Substitutions in a minibinder against a VOC family protein

The target is a VOC family protein from Microbacteriaceae.

Target sequence: MTHRRHRSDRPSPEGLDLCRQRCQGGSGGIAGQQEESTVFENSRAFPGVSTDDVAASKEFYADRLGLTVTDTMGGIDVELPGGAHLFVYEKPNHEPSSYTFLNFGVEDIDAAVDELRAAGVETKIYSDEDFPTDSRGIARGLGGGPDIAWFKDPSGNVLAVLADPGPDA

Starting binder sequence: QDSFIERPQGFIWFANLVEEYGEDSEELKKDNKEFESLSDEERLKFLRENYARLKKIFEELKKQ

In silico complex, binder last:
Amino acid sequence: MTHRRHRSDRPSPEGLDLCRQRCQGGSGGIAGQQEESTVFENSRAFPGVSTDDVAASKEFYADRLGLTVTDTMGGIDVELPGGAHLFVYEKPNHEPSSYTFLNFGVEDIDAAVDELRAAGVETKIYSDEDFPTDSRGIARGLGGGPDIAWFKDPSGNVLAVLADPGPDA
Amino acid sequence: QDSFIERPQGFIWFANLVEEYGEDSEELKKDNKEFESLSDEERLKFLRENYARLKKIFEELKKQ
Repeated sequence: MTHRRHRSDRPSPEGLDLCRQRCQGGSGGIAGQQEESTVFENSRAFPGVSTDDVAASKEFYADRLGLTVTDTMGGIDVELPGGAHLFVYEKPNHEPSSYTFLNFGVEDIDAAVDELRAAGVETKIYSDEDFPTDSRGIARGLGGGPDIAWFKDPSGNVLAVLADPGPDA
Repeated sequence: QDSFIERPQGFIWFANLVEEYGEDSEELKKDNKEFESLSDEERLKFLRENYARLKKIFEELKKQ
């Protein structure tokens, strides 16, 4: 993190420095406070997940999910709803994990799952012993949770679509 | 313009390539030595200029 030394409130090299000295407004304490709380103040965050097949991943995210996908060095950039950019990068010896890495909140999960299945995306079917789903893979809000369905990208990374009540909820 | 995101993506990809296959390729060892000697701006330029070659190396080593 670059500590902006002083560029705090030094308006001009000479005139203002003298003015601040004379006004005694110099706030030595401020220079030390606002800076330390912000390790990522000038950063941009982006999520990432690996793949073992970039071409298949590009087809999945662009054609099956309908997202905007751009080639990048080492993989693809996937524009997500809400403005984040997911980096899907090819990695030697990719091993998918069992946890959900990406969730899509939708107002109408029945319609969303129907559209996913129509696009060739298989939703996971669970038996009554695990967390039962209907015949389209939708688990209905047991225990007060949202209705949800899980699916995978071509490299086995786990995604979910879940019911999210309304745009501002 | 050069994307802020593109720089770290390329660095991540190259680091993974070297970590996994660097022991099996003298060419990658040489590439990594050069890469480590460069500034961050020069590193991005290095990756852009050599990506097609590095990608081919990756694909060939992946088949082994």

All structures and binding outcomes here are computed predictions, not laboratory measurements.

What happens when the starting binder takes I to R at position 5 and Q to Y at position 9?

Prediction: The pair is expected to enhance affinity and becomes the running best. The start has no reliable placement on the target. Now, from helix 1, R5 forms a salt bridge with target D77 and rests against target H85. Y9 packs against the target's F46, T72, D77 and F87 and hydrogen bonds to D77. Both plausibly help, but their effects are not separated.

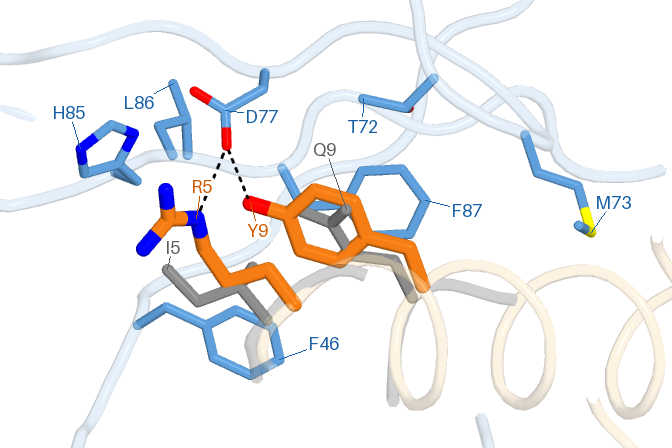
Positions 5 (I to R) and 9 (Q to Y) near target F46, D77, H85 and F87, with old side chains gray, new ones orange and target residues blue. Each close-up shows one of several predicted models, with close polar atoms joined by dashes; the text counts only contacts that most of the models share.

What follows from F to M at position 4, R to M at 43 and F to Y at 58?

Prediction: Affinity is expected to fall, and the binding mode becomes uncertain. F4 lay against target R44, and F58, in helix 3, against target E90 and P92, while binder R43 had no stable contact. Disturbing either ring could be responsible.

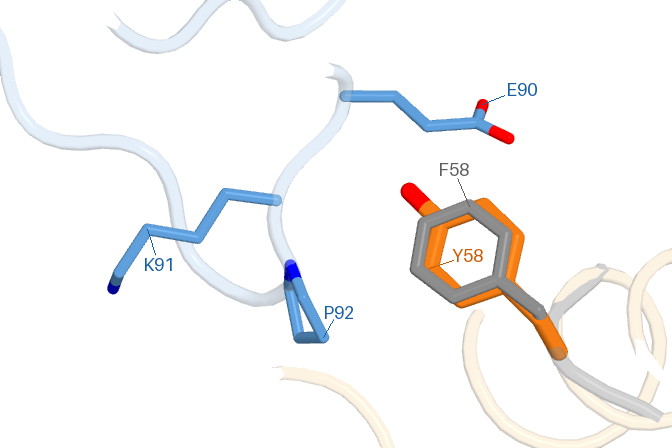
F to Y at 58, overlaid on the earlier pose, with target E90, K91 and P92.

How does L to V at position 17 fare?

Prediction: This substitution is expected to reduce affinity, leaving no dependable pose. L17, in helix 1, only grazed target P92, so its contacts do little to explain the loss.

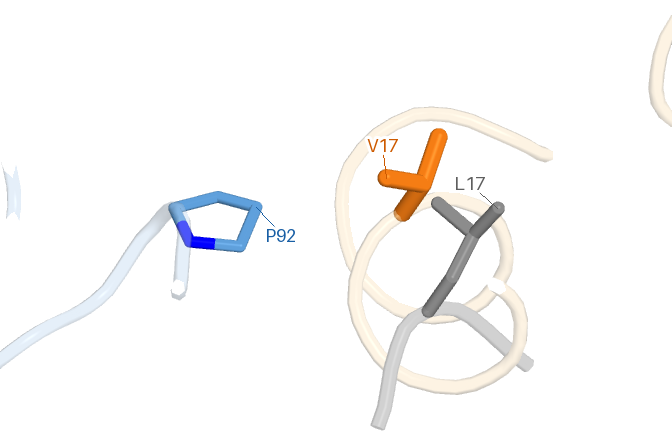
L to V at 17 with target P92.

What about R to I at position 5, Y to R at 9 and R to K at 43?

Prediction: Lower affinity is expected, with no clear docking position. The variant gives up both the R5 salt bridge to target D77 and the Y9 ring, likelier causes than the conservative change at 43.

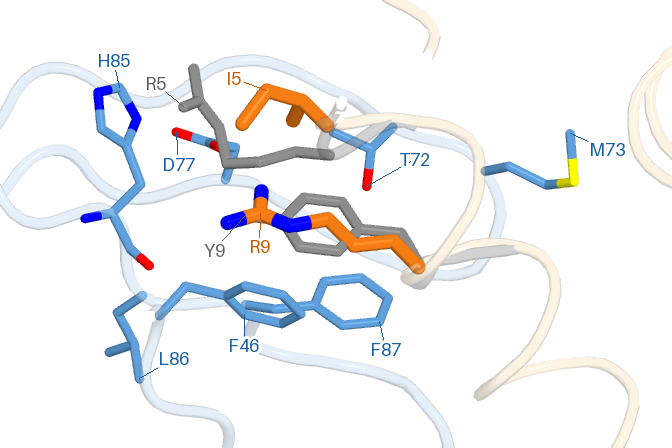
R to I at 5 and Y to R at 9, overlaid on the earlier pose, near target F46, D77 and F87.

What do R to S at position 43, L to N at 47 and Y to H at 51 do?

Prediction: Together they are expected to reduce affinity sharply, and the pose is unresolved. In helix 3, L47 and Y51 covered target M73, and Y51 also packed against target G74 and hydrogen bonded to its backbone. More polar replacements may suit that greasy methionine poorly.

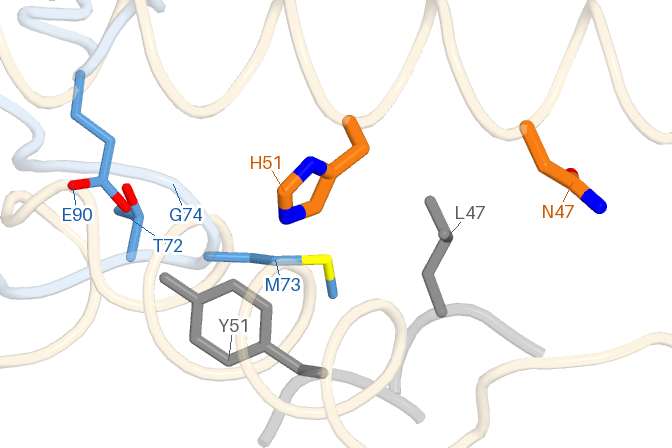
L to N at 47 and Y to H at 51, overlaid on the earlier pose, near target M73 and G74.

How does the binder respond to L to F at position 17?

Prediction: Expected affinity is about unchanged, so L17 stays. The larger ring reaches target E90 and P92, but the pose shifts. Binder W13 gains packing against target M73 and binder K62 a salt bridge to E90, while W13's hydrogen bond and binder K55's contacts with E90 disappear. Gains and losses seem to cancel.

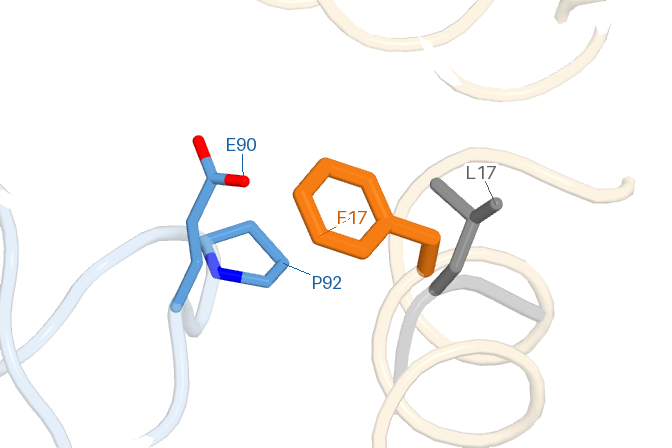
L to F at 17 with target E90 and P92.

What comes of F to E at position 11?

Prediction: It is expected to enhance affinity and is carried forward. Neither residue holds a steady target contact, and binder K55 stops packing against target E90, so contacts do not explain the gain. Glutamate may simply suit this face of helix 1 better.

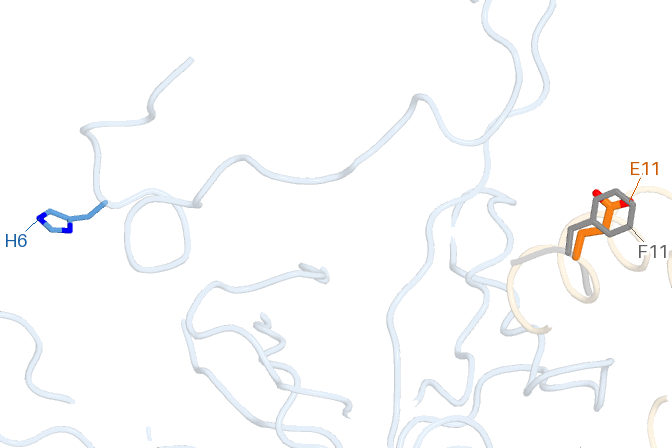
F to E at 11 with target H6.

How do R to S at position 5 and F to W at 58 fare?

Prediction: A large drop in affinity is expected, with no trustworthy pose. Serine cannot reproduce R5's salt bridge to target D77 or reach as far toward target H85. Tryptophan may also be too bulky where F58 met target E90, K91 and P92.

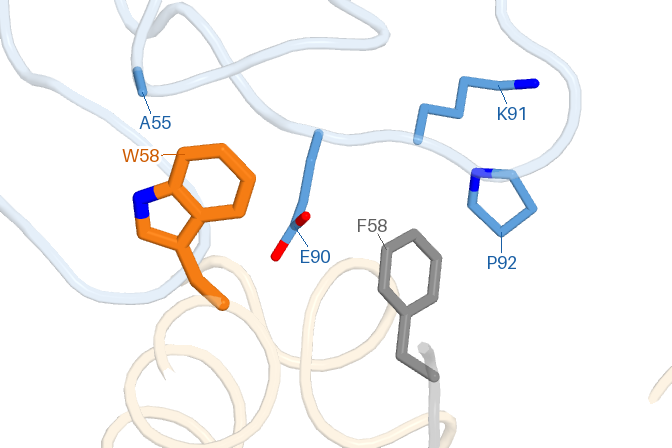
F to W at 58, overlaid on the earlier pose, near target E90, K91 and P92.

What happens with Y to K at position 9 and E to Q at 19?

Prediction: The pair is expected to reduce affinity greatly, and placement is uncertain. Lysine lacks the ring that Y9 set against target F46 and F87. Binder E19 had no lasting target contact, but its replacement may contribute too.

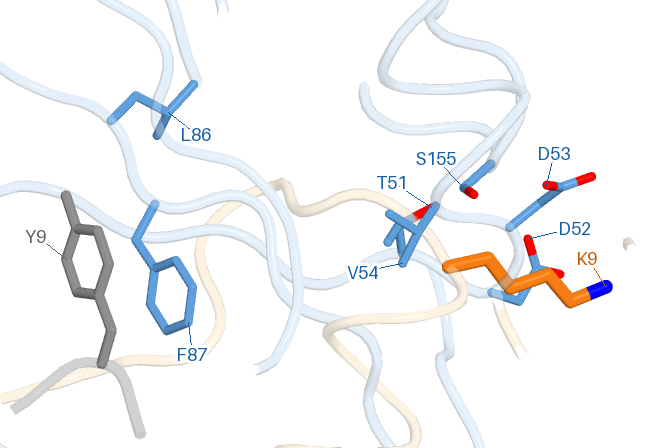
Y to K at 9, overlaid on the earlier pose, with target residues including L86 and F87.

What does E to D at position 19 do alone?

Prediction: Affinity is expected to fall steeply, and no convincing pose remains. With E19 making no steady target contact, the interface offers no explanation. Aspartate's weaker preference for helices might unsettle helix 1.

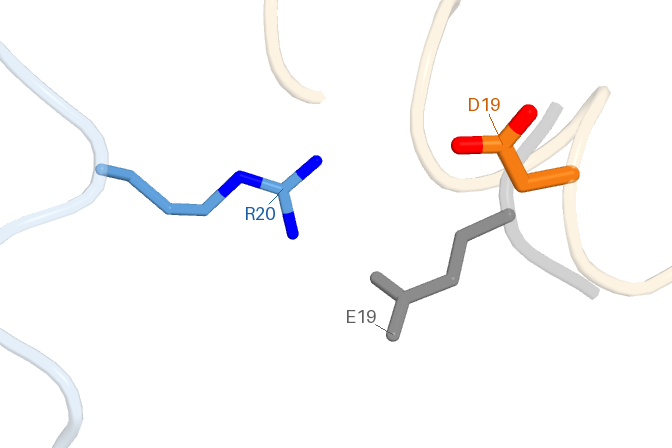
E to D at 19, overlaid on the earlier pose, with target R20.

And E to D at position 19 with E to V at 20 and L to K at 47?

Prediction: This variant is also expected to reduce affinity sharply, without a settled pose. E20 packed against target P92 and hydrogen bonded to target N93, and L47 touched target M73. Since D19 alone gives a large predicted loss, the cost of the other substitutions is unknown.

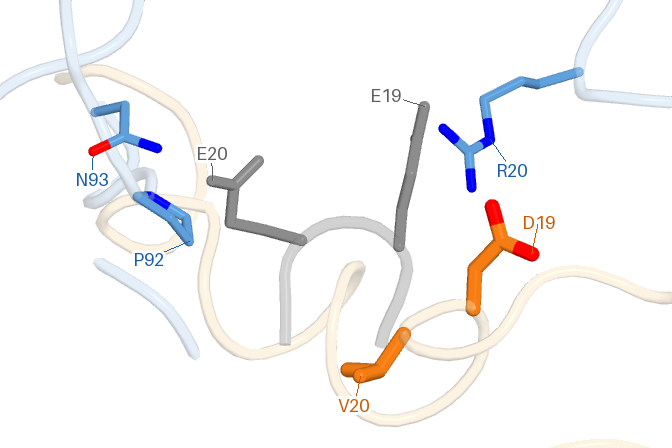
E to D at 19 and E to V at 20, overlaid on the earlier pose, with target R20, P92 and N93.

What is the effect of G to A at position 10?

Prediction: Enhanced affinity is expected, making this the running best. Glycine only brushed target M73, whereas alanine's methyl group packs against it, although binder L47 loses its packing there. Alanine probably also steadies helix 1.

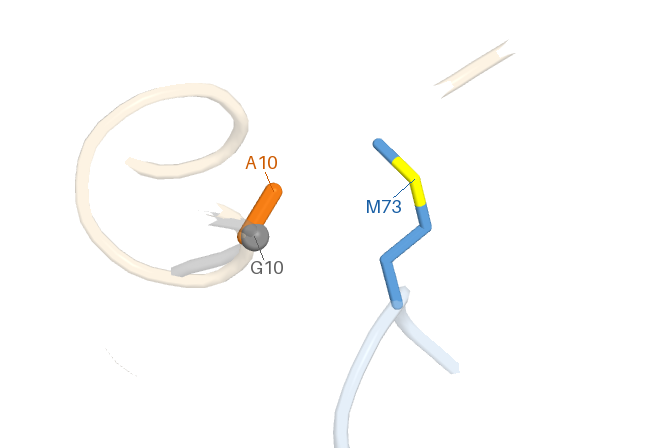
G to A at 10 with target M73.

How do R to L at position 5, N to H at 16 and S to N at 39 fare?

Prediction: They are expected to reduce affinity substantially. L5 still packs against target F46 and H85 but loses the salt bridge to D77 and the hydrogen bond to H85, a likely cause. H16 adds target Y89 to its contact with target K91, and loop position 39 has no steady contact either way. Binder F4, I12 and W13 also lose contacts.

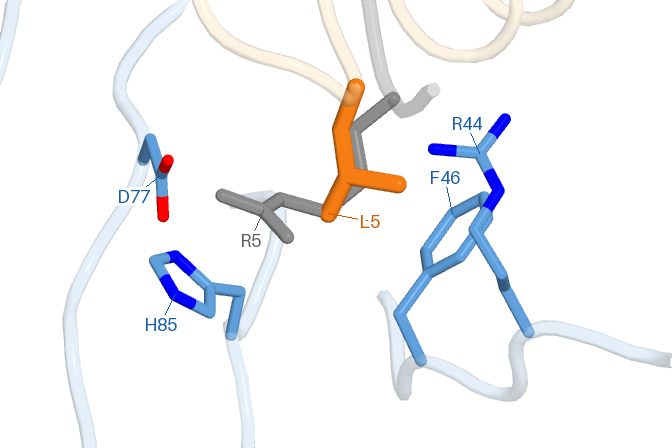
R to L at 5 with target R44, F46, D77 and H85.

What follows from P to A at position 8, N to H at 16 and L to F at 47?

Prediction: The combination is expected to enhance affinity, and all three are kept. A8 retains proline's contact with target F46 and may favor the helix. H16 again spans target Y89 and K91, and F47 packs against target M73, which L47 now only skimmed. Binder R5 leaves F46 and binder R48 leaves M73. No single substitution can be credited.

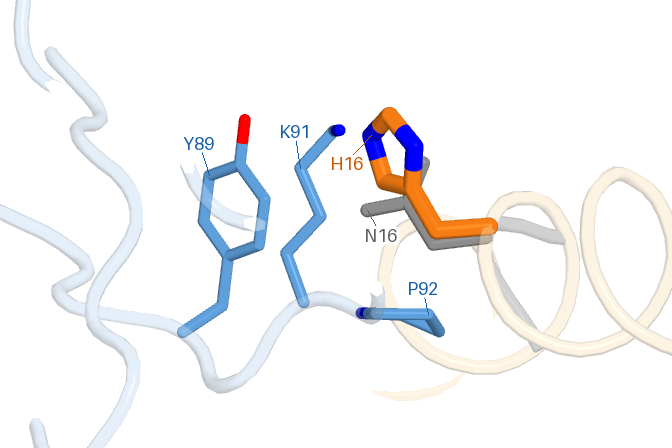
N to H at 16, with the old binder overlaid on the new pose, near target Y89, K91 and P92.

What about S to P at position 3 and D to Q at 24?

Prediction: Affinity is expected to rise, and the variant becomes the running best. Neither position contacts the target consistently, before or after, so any benefit is presumably indirect, perhaps through the ends of helix 1.

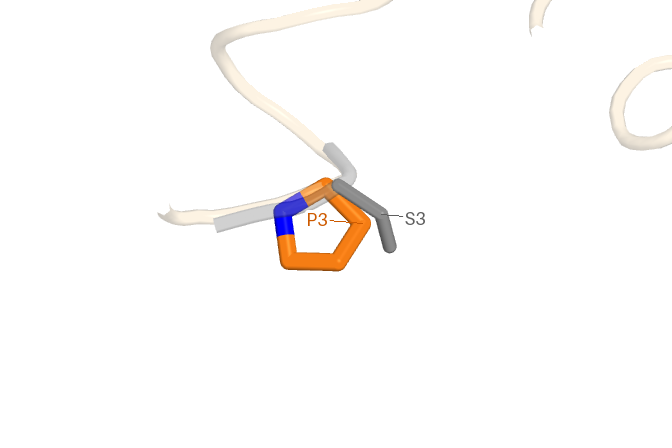
S to P at 3, with no target residue close enough to draw.

What does Y to R at position 9 do alone?

Prediction: It is expected to reduce affinity markedly. R9 still packs against target F46, D77 and F87, gaining a salt bridge to D77 and a hydrogen bond to target H85's backbone. However, contact with target T72 goes, and binder R5 loses its own bonds to D77 and H85. The arginines may compete for D77, whereas tyrosine shares it and offers a ring.

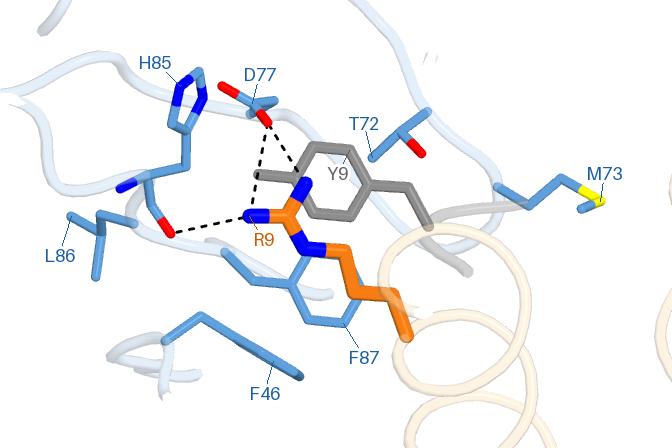
Y to R at 9 near target F46, T72, D77, H85 and F87.

How does L to V at position 17 fare in the current running best?

Prediction: Little change in affinity is expected, and L17 stays. Both residues just graze target P92, though binder W13 loses its hydrogen bond to target E90. The earlier penalty for valine apparently depends on the surrounding sequence.

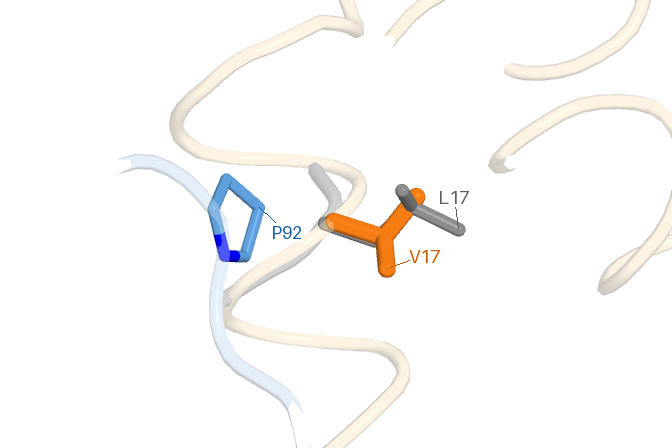
L to V at 17 beside target P92.

The best design overall is the variant that added P3 and Q24. It has a confidently modelled interface and far higher expected affinity than the start.

Final binder sequence: QDPFRERAYAEIWFAHLVEEYGEQSEELKKDNKEFESLSDEERLKFFRENYARLKKIFEELKKQ

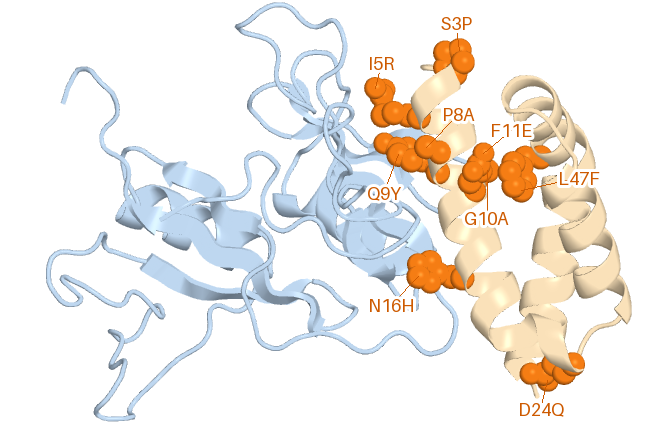
The final complex, with the target pale blue, the binder pale orange and side chains that differ from the start as orange spheres.

The predictions favor a binder whose helix 1 places arginine at 5 and tyrosine at 9 around target D77, with Y9 and I12 covering target F46 and F87. Target M73 appears to suit nonpolar neighbors: alanine at 10 and rings at 47 and 51. Along the target's stretch from Y89 to N93, the favored design uses W13, H16, E20 and F58, with K55 forming a salt bridge to target E90.

The clearest things to avoid are arginine at 9 and aspartate at 19. Replacing R5 or F58, or making position 47 polar, also looks unfavorable, though those changes appear only in combinations. Positions without steady target contacts, such as 11 and 19, still matter to predicted affinity, and extra contacts alone do not guarantee a gain.